User: The target is a bacterial HEPN AbiU2-like domain-containing protein.

Target sequence: MKQIDFYIQETISQCEYAIYEYKQYKKSLKDHDIKMIFLHLHHFVLHSTSLDKMIFPHNNDFRKNIIKPIQERMSKKFKIIRKLRNHLEHFDERLDKYVKNYKGQAYFDCNLVTGAKGFPINNCLRALDGDNYIFYGEQFNIEEIYIELCNLLKILSTKNALYNIG

Starting minibinder: QDSSSSGIFSKEELLKLFEKALEYNGVDEEDVRKAVEEIRREIEKGSSYREIARLILELQFRLIGYLNRYFIVVYP

Computed backbone of the complex, before any changes:
Amino acid sequence: MKQIDFYIQETISQCEYAIYEYKQYKKSLKDHDIKMIFLHLHHFVLHSTSLDKMIFPHNNDFRKNIIKPIQERMSKKFKIIRKLRNHLEHFDERLDKYVKNYKGQAYFDCNLVTGAKGFPINNCLRALDGDNYIFYGEQFNIEEIYIELCNLLKILSTKNALYNIG
Amino acid sequence: QDSSSSGIFSKEELLKLFEKALEYNGVDEEDVRKAVEEIRREIEKGSSYREIARLILELQFRLIGYLNRYFIVVYP
Repeated sequence: MKQIDFYIQETISQCEYAIYEYKQYKKSLKDHDIKMIFLHLHHFVLHSTSLDKMIFPHNNDFRKNIIKPIQERMSKKFKIIRKLRNHLEHFDERLDKYVKNYKGQAYFDCNLVTGAKGFPINNCLRALDGDNYIFYGEQFNIEEIYIELCNLLKILSTKNALYNIG
Repeated sequence: QDSSSSGIFSKEELLKLFEKALEYNGVDEEDVRKAVEEIRREIEKGSSYREIARLILELQFRLIGYLNRYFIVVYP
């Protein structure tokens, strides 16, 4: 087993977990189960960002050259996952900031937003508006993320294509 | 009636989401039933999507308060 195979295997698992959670999120939408919508969406985000952290590590000299063949196959659209990862990794600090500025106004977290333009996303910790997951005032198209995860899973499941580039 | 993955909900779908929001926030069954029936009557009356959404938001604040999750929010 080559060193990269450990990371390929884990990347495949995280893709599969994220894809499963996306499908469960879609099922929860059809079932109109608002709590489960956000539970599965959060799990989708956790697995998507765990994958990004492994492939694009911050200051990791050991992994840097091992992971490069996977990085080279990644769509540039994956950059949106990296922004989402930053918010998730610092959610406790985001919550602290919200609490410090709280003055008894309406609390908006894990809300379904529908039927309106101009929703004040800056007042939300987490919300869903169509395919846009709003996380600490920034919007992320989760369908686009799902598509990129499916594409990556397909690439990594054809091992010979990855290894034959070099 | 929307079967879309885009997250635009019909009036009837809003009502189902509203019921779940009240249940998850611990509103007792009688008050949930009364609130759902109030929205159902507005739907049957032909009230607009915006009117239904506004009433749902008002009822959520009245029955749950301001410190809760899983609201359906329509910005007017």

Expert: Every structure and binding outcome here is predicted rather than measured.

User: What does S5A do?

Expert: The binder's loop residue Ser5 only grazes the target's Asp131. The mutation is predicted to be harmless, with no gain, so the starting design stays as the parent, the best design so far. Ala5 has no lasting contact, suggesting that the serine hydroxyl contributes little.

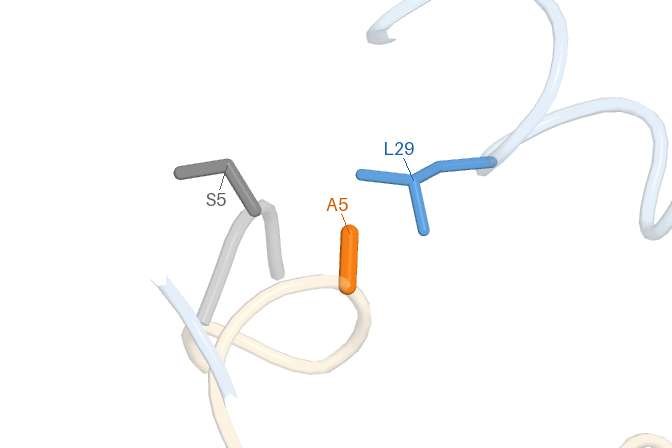
S5A with target Leu29, the old binder overlaid on the new pose, showing the old side chain in gray, the new in orange and the target in blue. The close-ups each come from a single predicted structure, whose polar contacts are dashed; a bond that most other predictions lack is treated as absent in the text.

User: And A21D?

Expert: Ala21, in the binder's first helix, lightly touches target Ile34. This design is predicted to bind worse and is dropped. It has no reliable pose, so the cause is uncertain, but a charge beside a hydrophobic isoleucine may be costly.

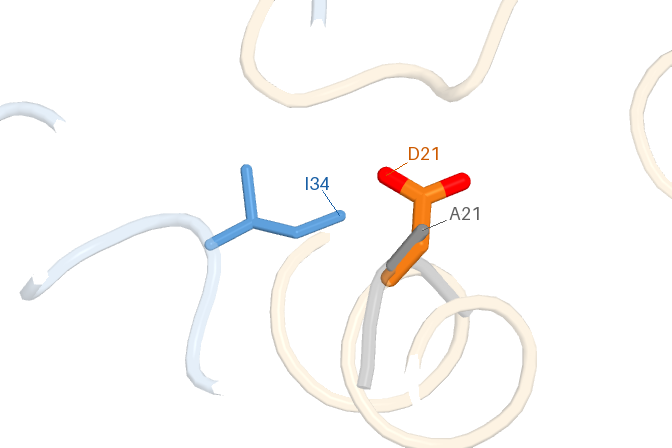
A21D with target Ile34.

User: What about L17F?

Expert: Leu17, on the same helix, rests against the target's His32, Ile34 and Leu112. The mutation is predicted to be helpful, and this design becomes the parent. Phe17 keeps those partners and also reaches target Leu29, so the larger ring probably fills this mostly hydrophobic patch better, although binder Glu13 and Tyr24 lose some packing.

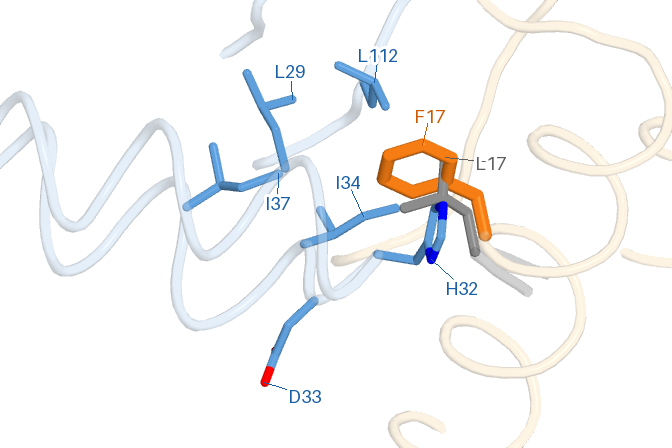
L17F among target Leu29, His32, Ile34 and Leu112.

User: How do K16L, K20Y, L67F and Y70I fare together?

Expert: On the binder's helix, Lys16 lies against target His32, and Lys20 brushes Asp31 and His32. In a binder loop, Leu67 contacts target Tyr107, while Tyr70 meets target Ile34, Lys35 and Cys110 and hydrogen-bonds to Cys110 backbone to backbone. The combination is predicted to be very damaging and is discarded. The binder cannot be placed with confidence, and no single mutation can be blamed.

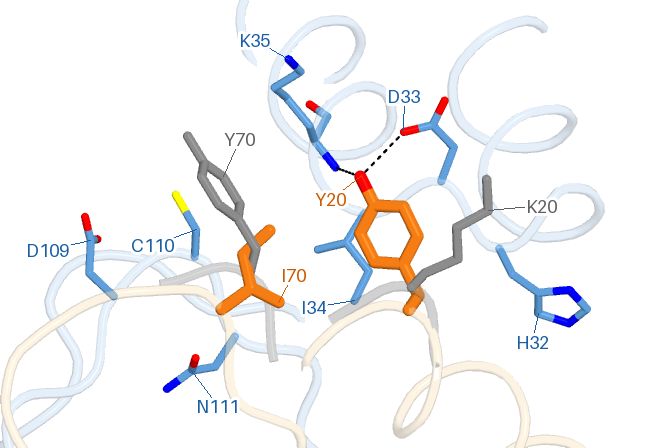
Y70I and K20Y with target His32, Ile34, Lys35 and Cys110.

User: What happens with F17Y and L67W?

Expert: Binder Phe17 sits among target Leu29, His32, Ile34 and Leu112, and binder Leu67 leans on target Tyr107. The pair is computed to be unfavorable, so the parent stands. Tyr17 hydrogen-bonds to the backbone of target Leu29 and reaches Ile37, while Trp67 only skims target Tyr102 and Tyr107. Burying a hydroxyl or loosening the loop's packing could each explain the result.

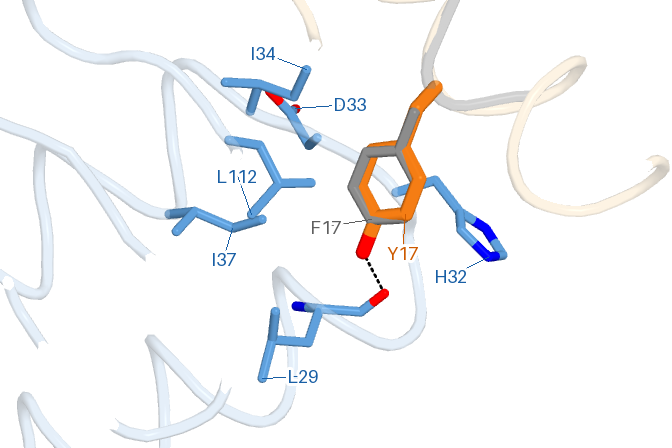
F17Y with target Leu29, His32, Ile34, Ile37 and Leu112.

User: And G7R with Y24N?

Expert: The binder's loop residue Gly7 has no stable contact. Its Tyr24, on the first helix, hydrogen-bonds to target Asp33 and lies against Asp33 and Lys35. This design is predicted to bind better and becomes the parent. Arg7 gains a backbone hydrogen bond to target Thr114, and Asn24 keeps the Asp33 bond and Lys35 contact with less bulk. Either change could be responsible.

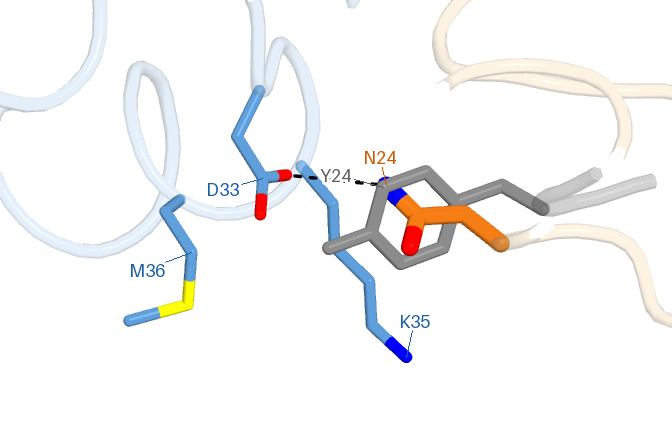
Y24N with target Asp33, Lys35 and Met36.

User: What does F71R do?

Expert: Phe71, in the binder's strand, pairs its backbone with target Leu112. The mutation is predicted to be advantageous and is carried forward. Arg71 keeps the pairing and adds a backbone hydrogen bond to target Asn111. Since these contacts involve the backbone, the side chain's effect may be indirect.

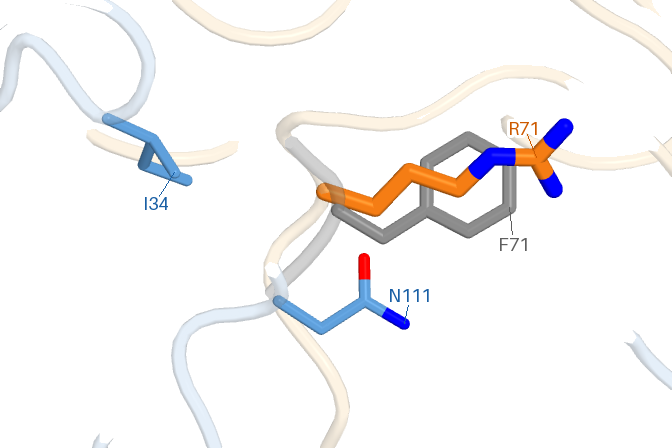
F71R with target Ile34 and Asn111.

User: How about S5E, I8P, I72V and V74D?

Expert: Binder Ser5 brushes the target's Asp129 to Asn132 stretch, and binder Ile8 grazes target Thr114 and Gly115. The strand's Ile72 and Val74 rest on target Leu112 and Thr114, respectively. The set is predicted to be very harmful and is dropped. Glu5 has no lasting contact, Pro8 meets Thr114, Val72 packs only loosely, and Asp74 hydrogen-bonds to Thr114. Binder Arg7 and Tyr75 lose their backbone bonds to Thr114, so disruption around that residue is a plausible cause.

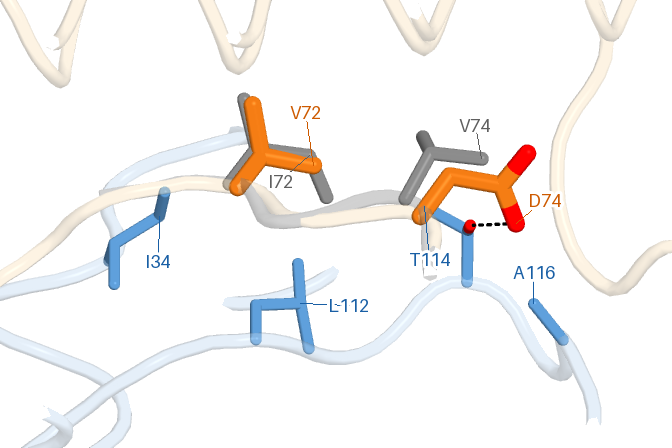
I72V and V74D with target Ile34, Leu112, Thr114 and Ala116.

User: And S5R alone?

Expert: Binder Ser5 has only glancing contact with target Asp129 to Asn132. Arginine is predicted to be tolerated without benefit, leaving the parent unchanged. Arg5 merely skims target Gly130 and apparently finds no use for its charge.

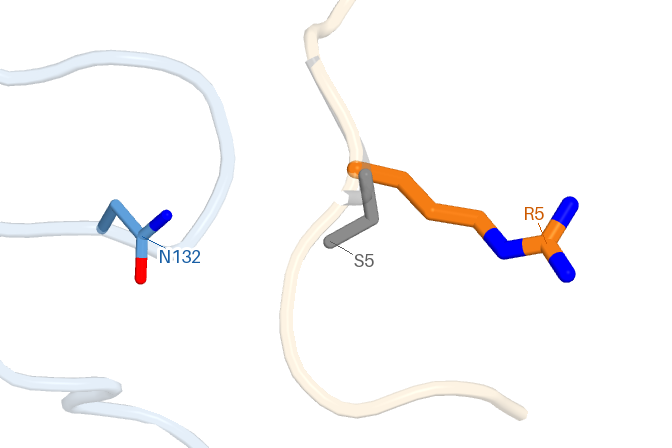
S5R with target Asn132.

User: What about A53L with V74D?

Expert: Ala53, in the binder's third helix, has no consistent target contact, while its Val74 sits against target Thr114. This design is predicted to bind much worse and is set aside. Both new residues only graze Thr114, binder Arg7 and Tyr75 again lose their bonds to it, and binder Ile72 leaves target Leu112. V74D is not isolated, but the repeated pattern suggests that aspartate, charged and a poor strand former, unsettles the pairing.

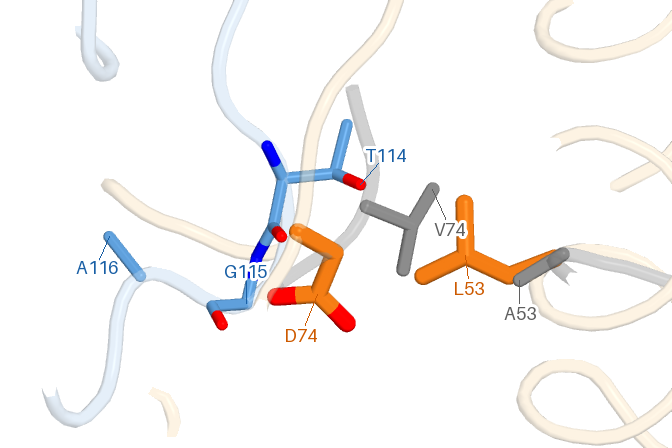
V74D and A53L with target Thr114, Gly115 and Ala116.

User: What if F17L restores the leucine?

Expert: In this parent, Phe17 contacts target His32, Ile34 and Leu112. The reversal is computed to be strongly unfavorable, so phenylalanine stays. Leu17 touches the same residues, though binder Lys20 loses target Asp33. The contacts hardly explain so large an effect, but the ring may fit more snugly.

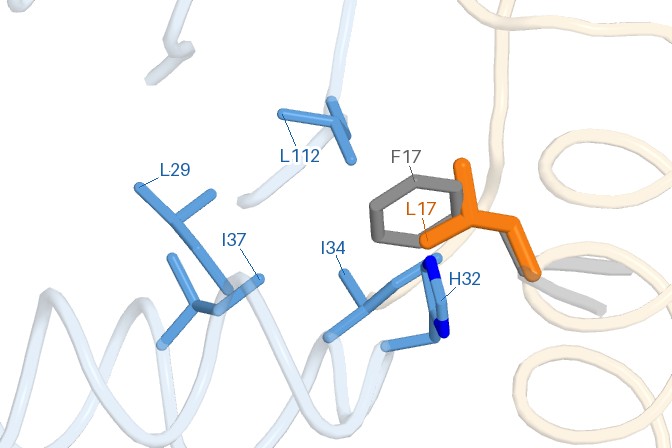
F17L among target His32, Ile34 and Leu112.

User: How do F9Y, L59K, Y66P and P76N fare?

Expert: In the binder's loops, Phe9 rests on target Leu112, Tyr66 skims target Gly104 and Tyr107, and Pro76 brushes target Gly115. Leu59, in its third helix, has no regular partner. Together the mutations are predicted to be helpful, giving a new parent. Tyr9 adds packing and a backbone hydrogen bond with target Thr114, Asn76 still brushes Gly115, and Lys59 and Pro66 make no lasting contact. Binder Ser5 gains a backbone bond to target Asp131, while Arg71 loses its bond to target Asn111. Tyr9 is a plausible contributor, but the effects cannot be separated.

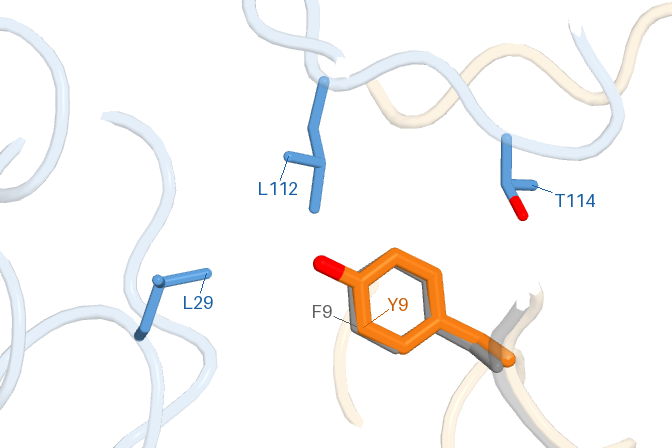
F9Y with target Leu29, Leu112 and Thr114.

User: And I72N?

Expert: The binder's strand residue Ile72 lightly touches target Ile34, Leu112 and Thr114. Asparagine is predicted to be harmful and is not kept. It grazes the same residues, but binder Arg7 loses its Thr114 bond and binder Asn24 its packing against target Lys35. A polar side chain may suit this largely hydrophobic spot poorly.

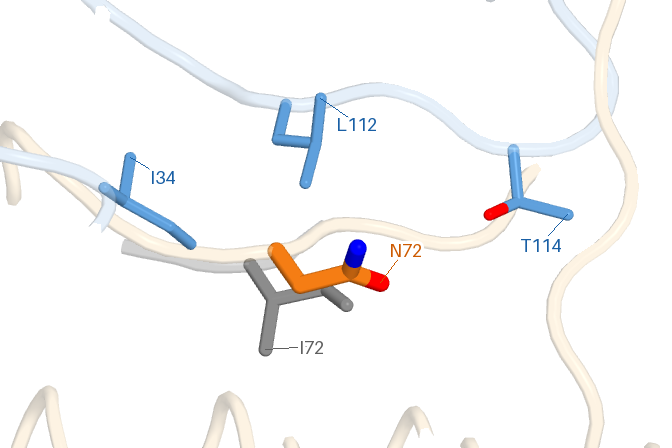
I72N with target Ile34, Leu112 and Thr114.

User: What does S6G do?

Expert: The binder's loop residue Ser6 skims target Asp129 and Gly130. The change is computed to be neutral, and the parent stays. Gly6 makes the same light contacts. Binder Ser5 loses its backbone bond to target Asp131, which suggests that bond matters little.

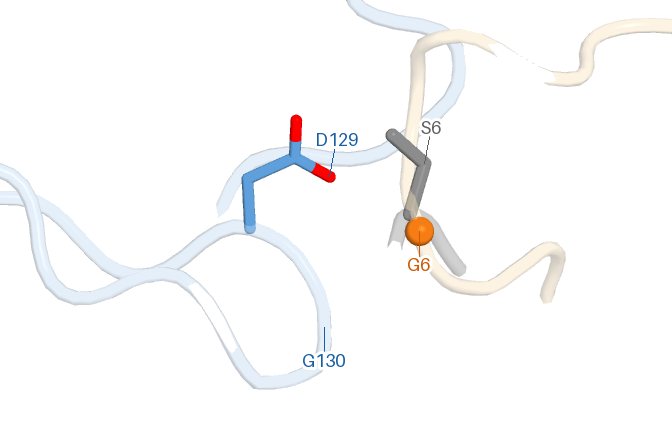
S6G with target Asp129 and Gly130.

User: What about Y9D, K16E, V73I and V74I?

Expert: Binder Tyr9 lies against target Leu112 and Thr114, Lys16 against target His32, and Val74 against target Thr114. Binder Val73 contacts target Phe108 and Asn111 and pairs its backbone with Leu112 and Thr114. This design is predicted to bind far worse and is discarded. Glu16 and both isoleucines keep the old contacts, with Ile73 adding target Val113 and Phe119. Asp9, however, loses its hold, and binder Arg7 loses its Thr114 bond. Removal of the aromatic ring is the likeliest cause, though it is not isolated.

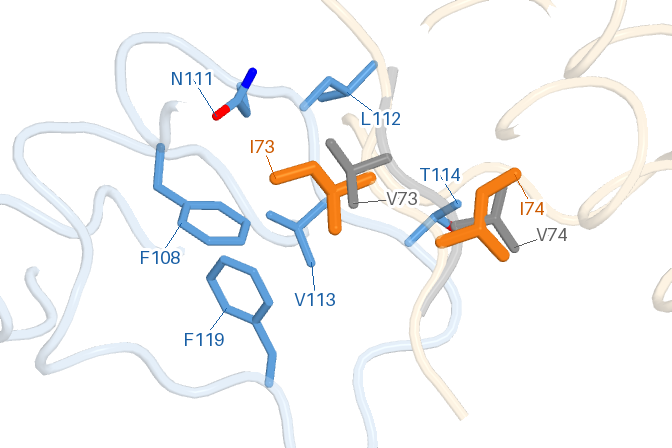
V73I and V74I with target Phe108, Asn111, Val113, Thr114 and Phe119.

User: And S6G with N24Y?

Expert: Binder Ser6 brushes target Asp129 and Gly130, while binder Asn24 hydrogen-bonds to target Asp33 and touches Lys35. The pair is predicted to be highly damaging, so the parent is retained. Gly6 keeps its light contacts, and Tyr24 keeps the bond and packs against Asp33, which binder Lys20 no longer does. Because S6G alone is neutral, N24Y is implicated, perhaps through its ring crowding Lys20.

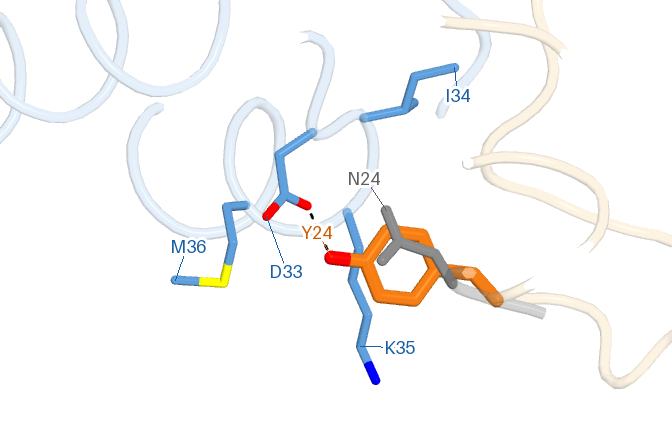
N24Y with target Asp33, Ile34, Lys35 and Met36.

User: How about K16Q, Y70W, R71E and V73I?

Expert: Binder Lys16 touches target His32, Tyr70 meets target Lys35 and Cys110, and Val73 meets target Phe108 and Asn111. The backbones of Tyr70, Arg71 and Val73 pair with the target between Cys110 and Thr114. The set is predicted to be tolerated but no better, so the parent remains. Gln16 adds a hydrogen bond to His32, Trp70 rests on target Ile34 and Lys35, Glu71 gains a backbone bond to Asn111, and Ile73 trades Phe108 for target Val113. The backbone pairing survives, which may explain why even a charge reversal is accommodated.

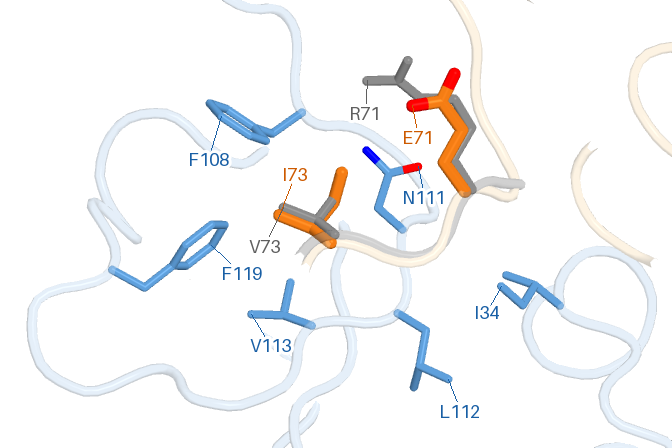
V73I and R71E with target Phe108, Asn111, Leu112 and Val113.

User: Which design is best overall, and what does this target want?

Expert: The best carries G7R, F9Y, L17F, Y24N, L59K, Y66P, F71R and P76N. It is predicted to bind far better than the starting design, with a confidently modelled interface.

Final sequence: QDSSSSRIYSKEELLKFFEKALENNGVDEEDVRKAVEEIRREIEKGSSYREIARLILEKQFRLIGPLNRYRIVVYN

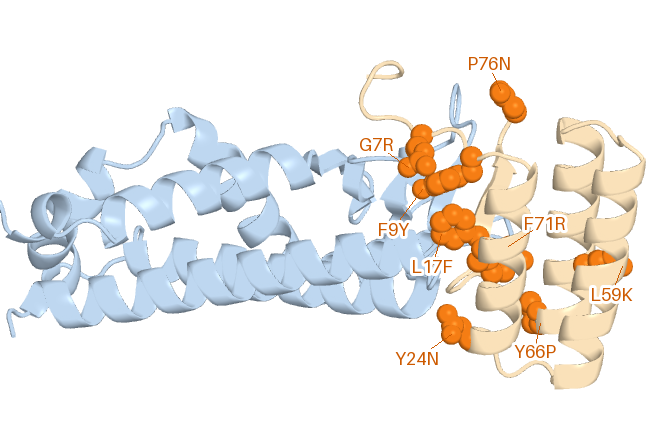
The final complex, with the target pale blue, the binder pale orange and side chains that differ from the start as orange spheres.

The predictions favor a binder whose residues 70 to 75 pair by backbone with the target from Cys110 to Thr114. Hydrophobic, beta-branched side chains appear to suit binder positions 72 to 74, while 71 accepts arginine and, alongside other mutations, glutamate. Just before this stretch, binder Arg69 forms a salt bridge with target Asp109, though no mutation tests its importance.

They also favor phenylalanine at binder position 17, against target His32, Ile34 and Leu112, a compact asparagine at 24 bonding to target Asp33, and probably an aromatic ring at 9 over target Leu112 and Thr114. Side chains at binder positions 5 and 6 seem to matter little.

In the binder, the predictions argue against leucine at 17, aspartate at 21, tyrosine at 24 and asparagine at 72. Aspartate at 9 or 74 also looks unfavorable, although that evidence comes only from combined mutations.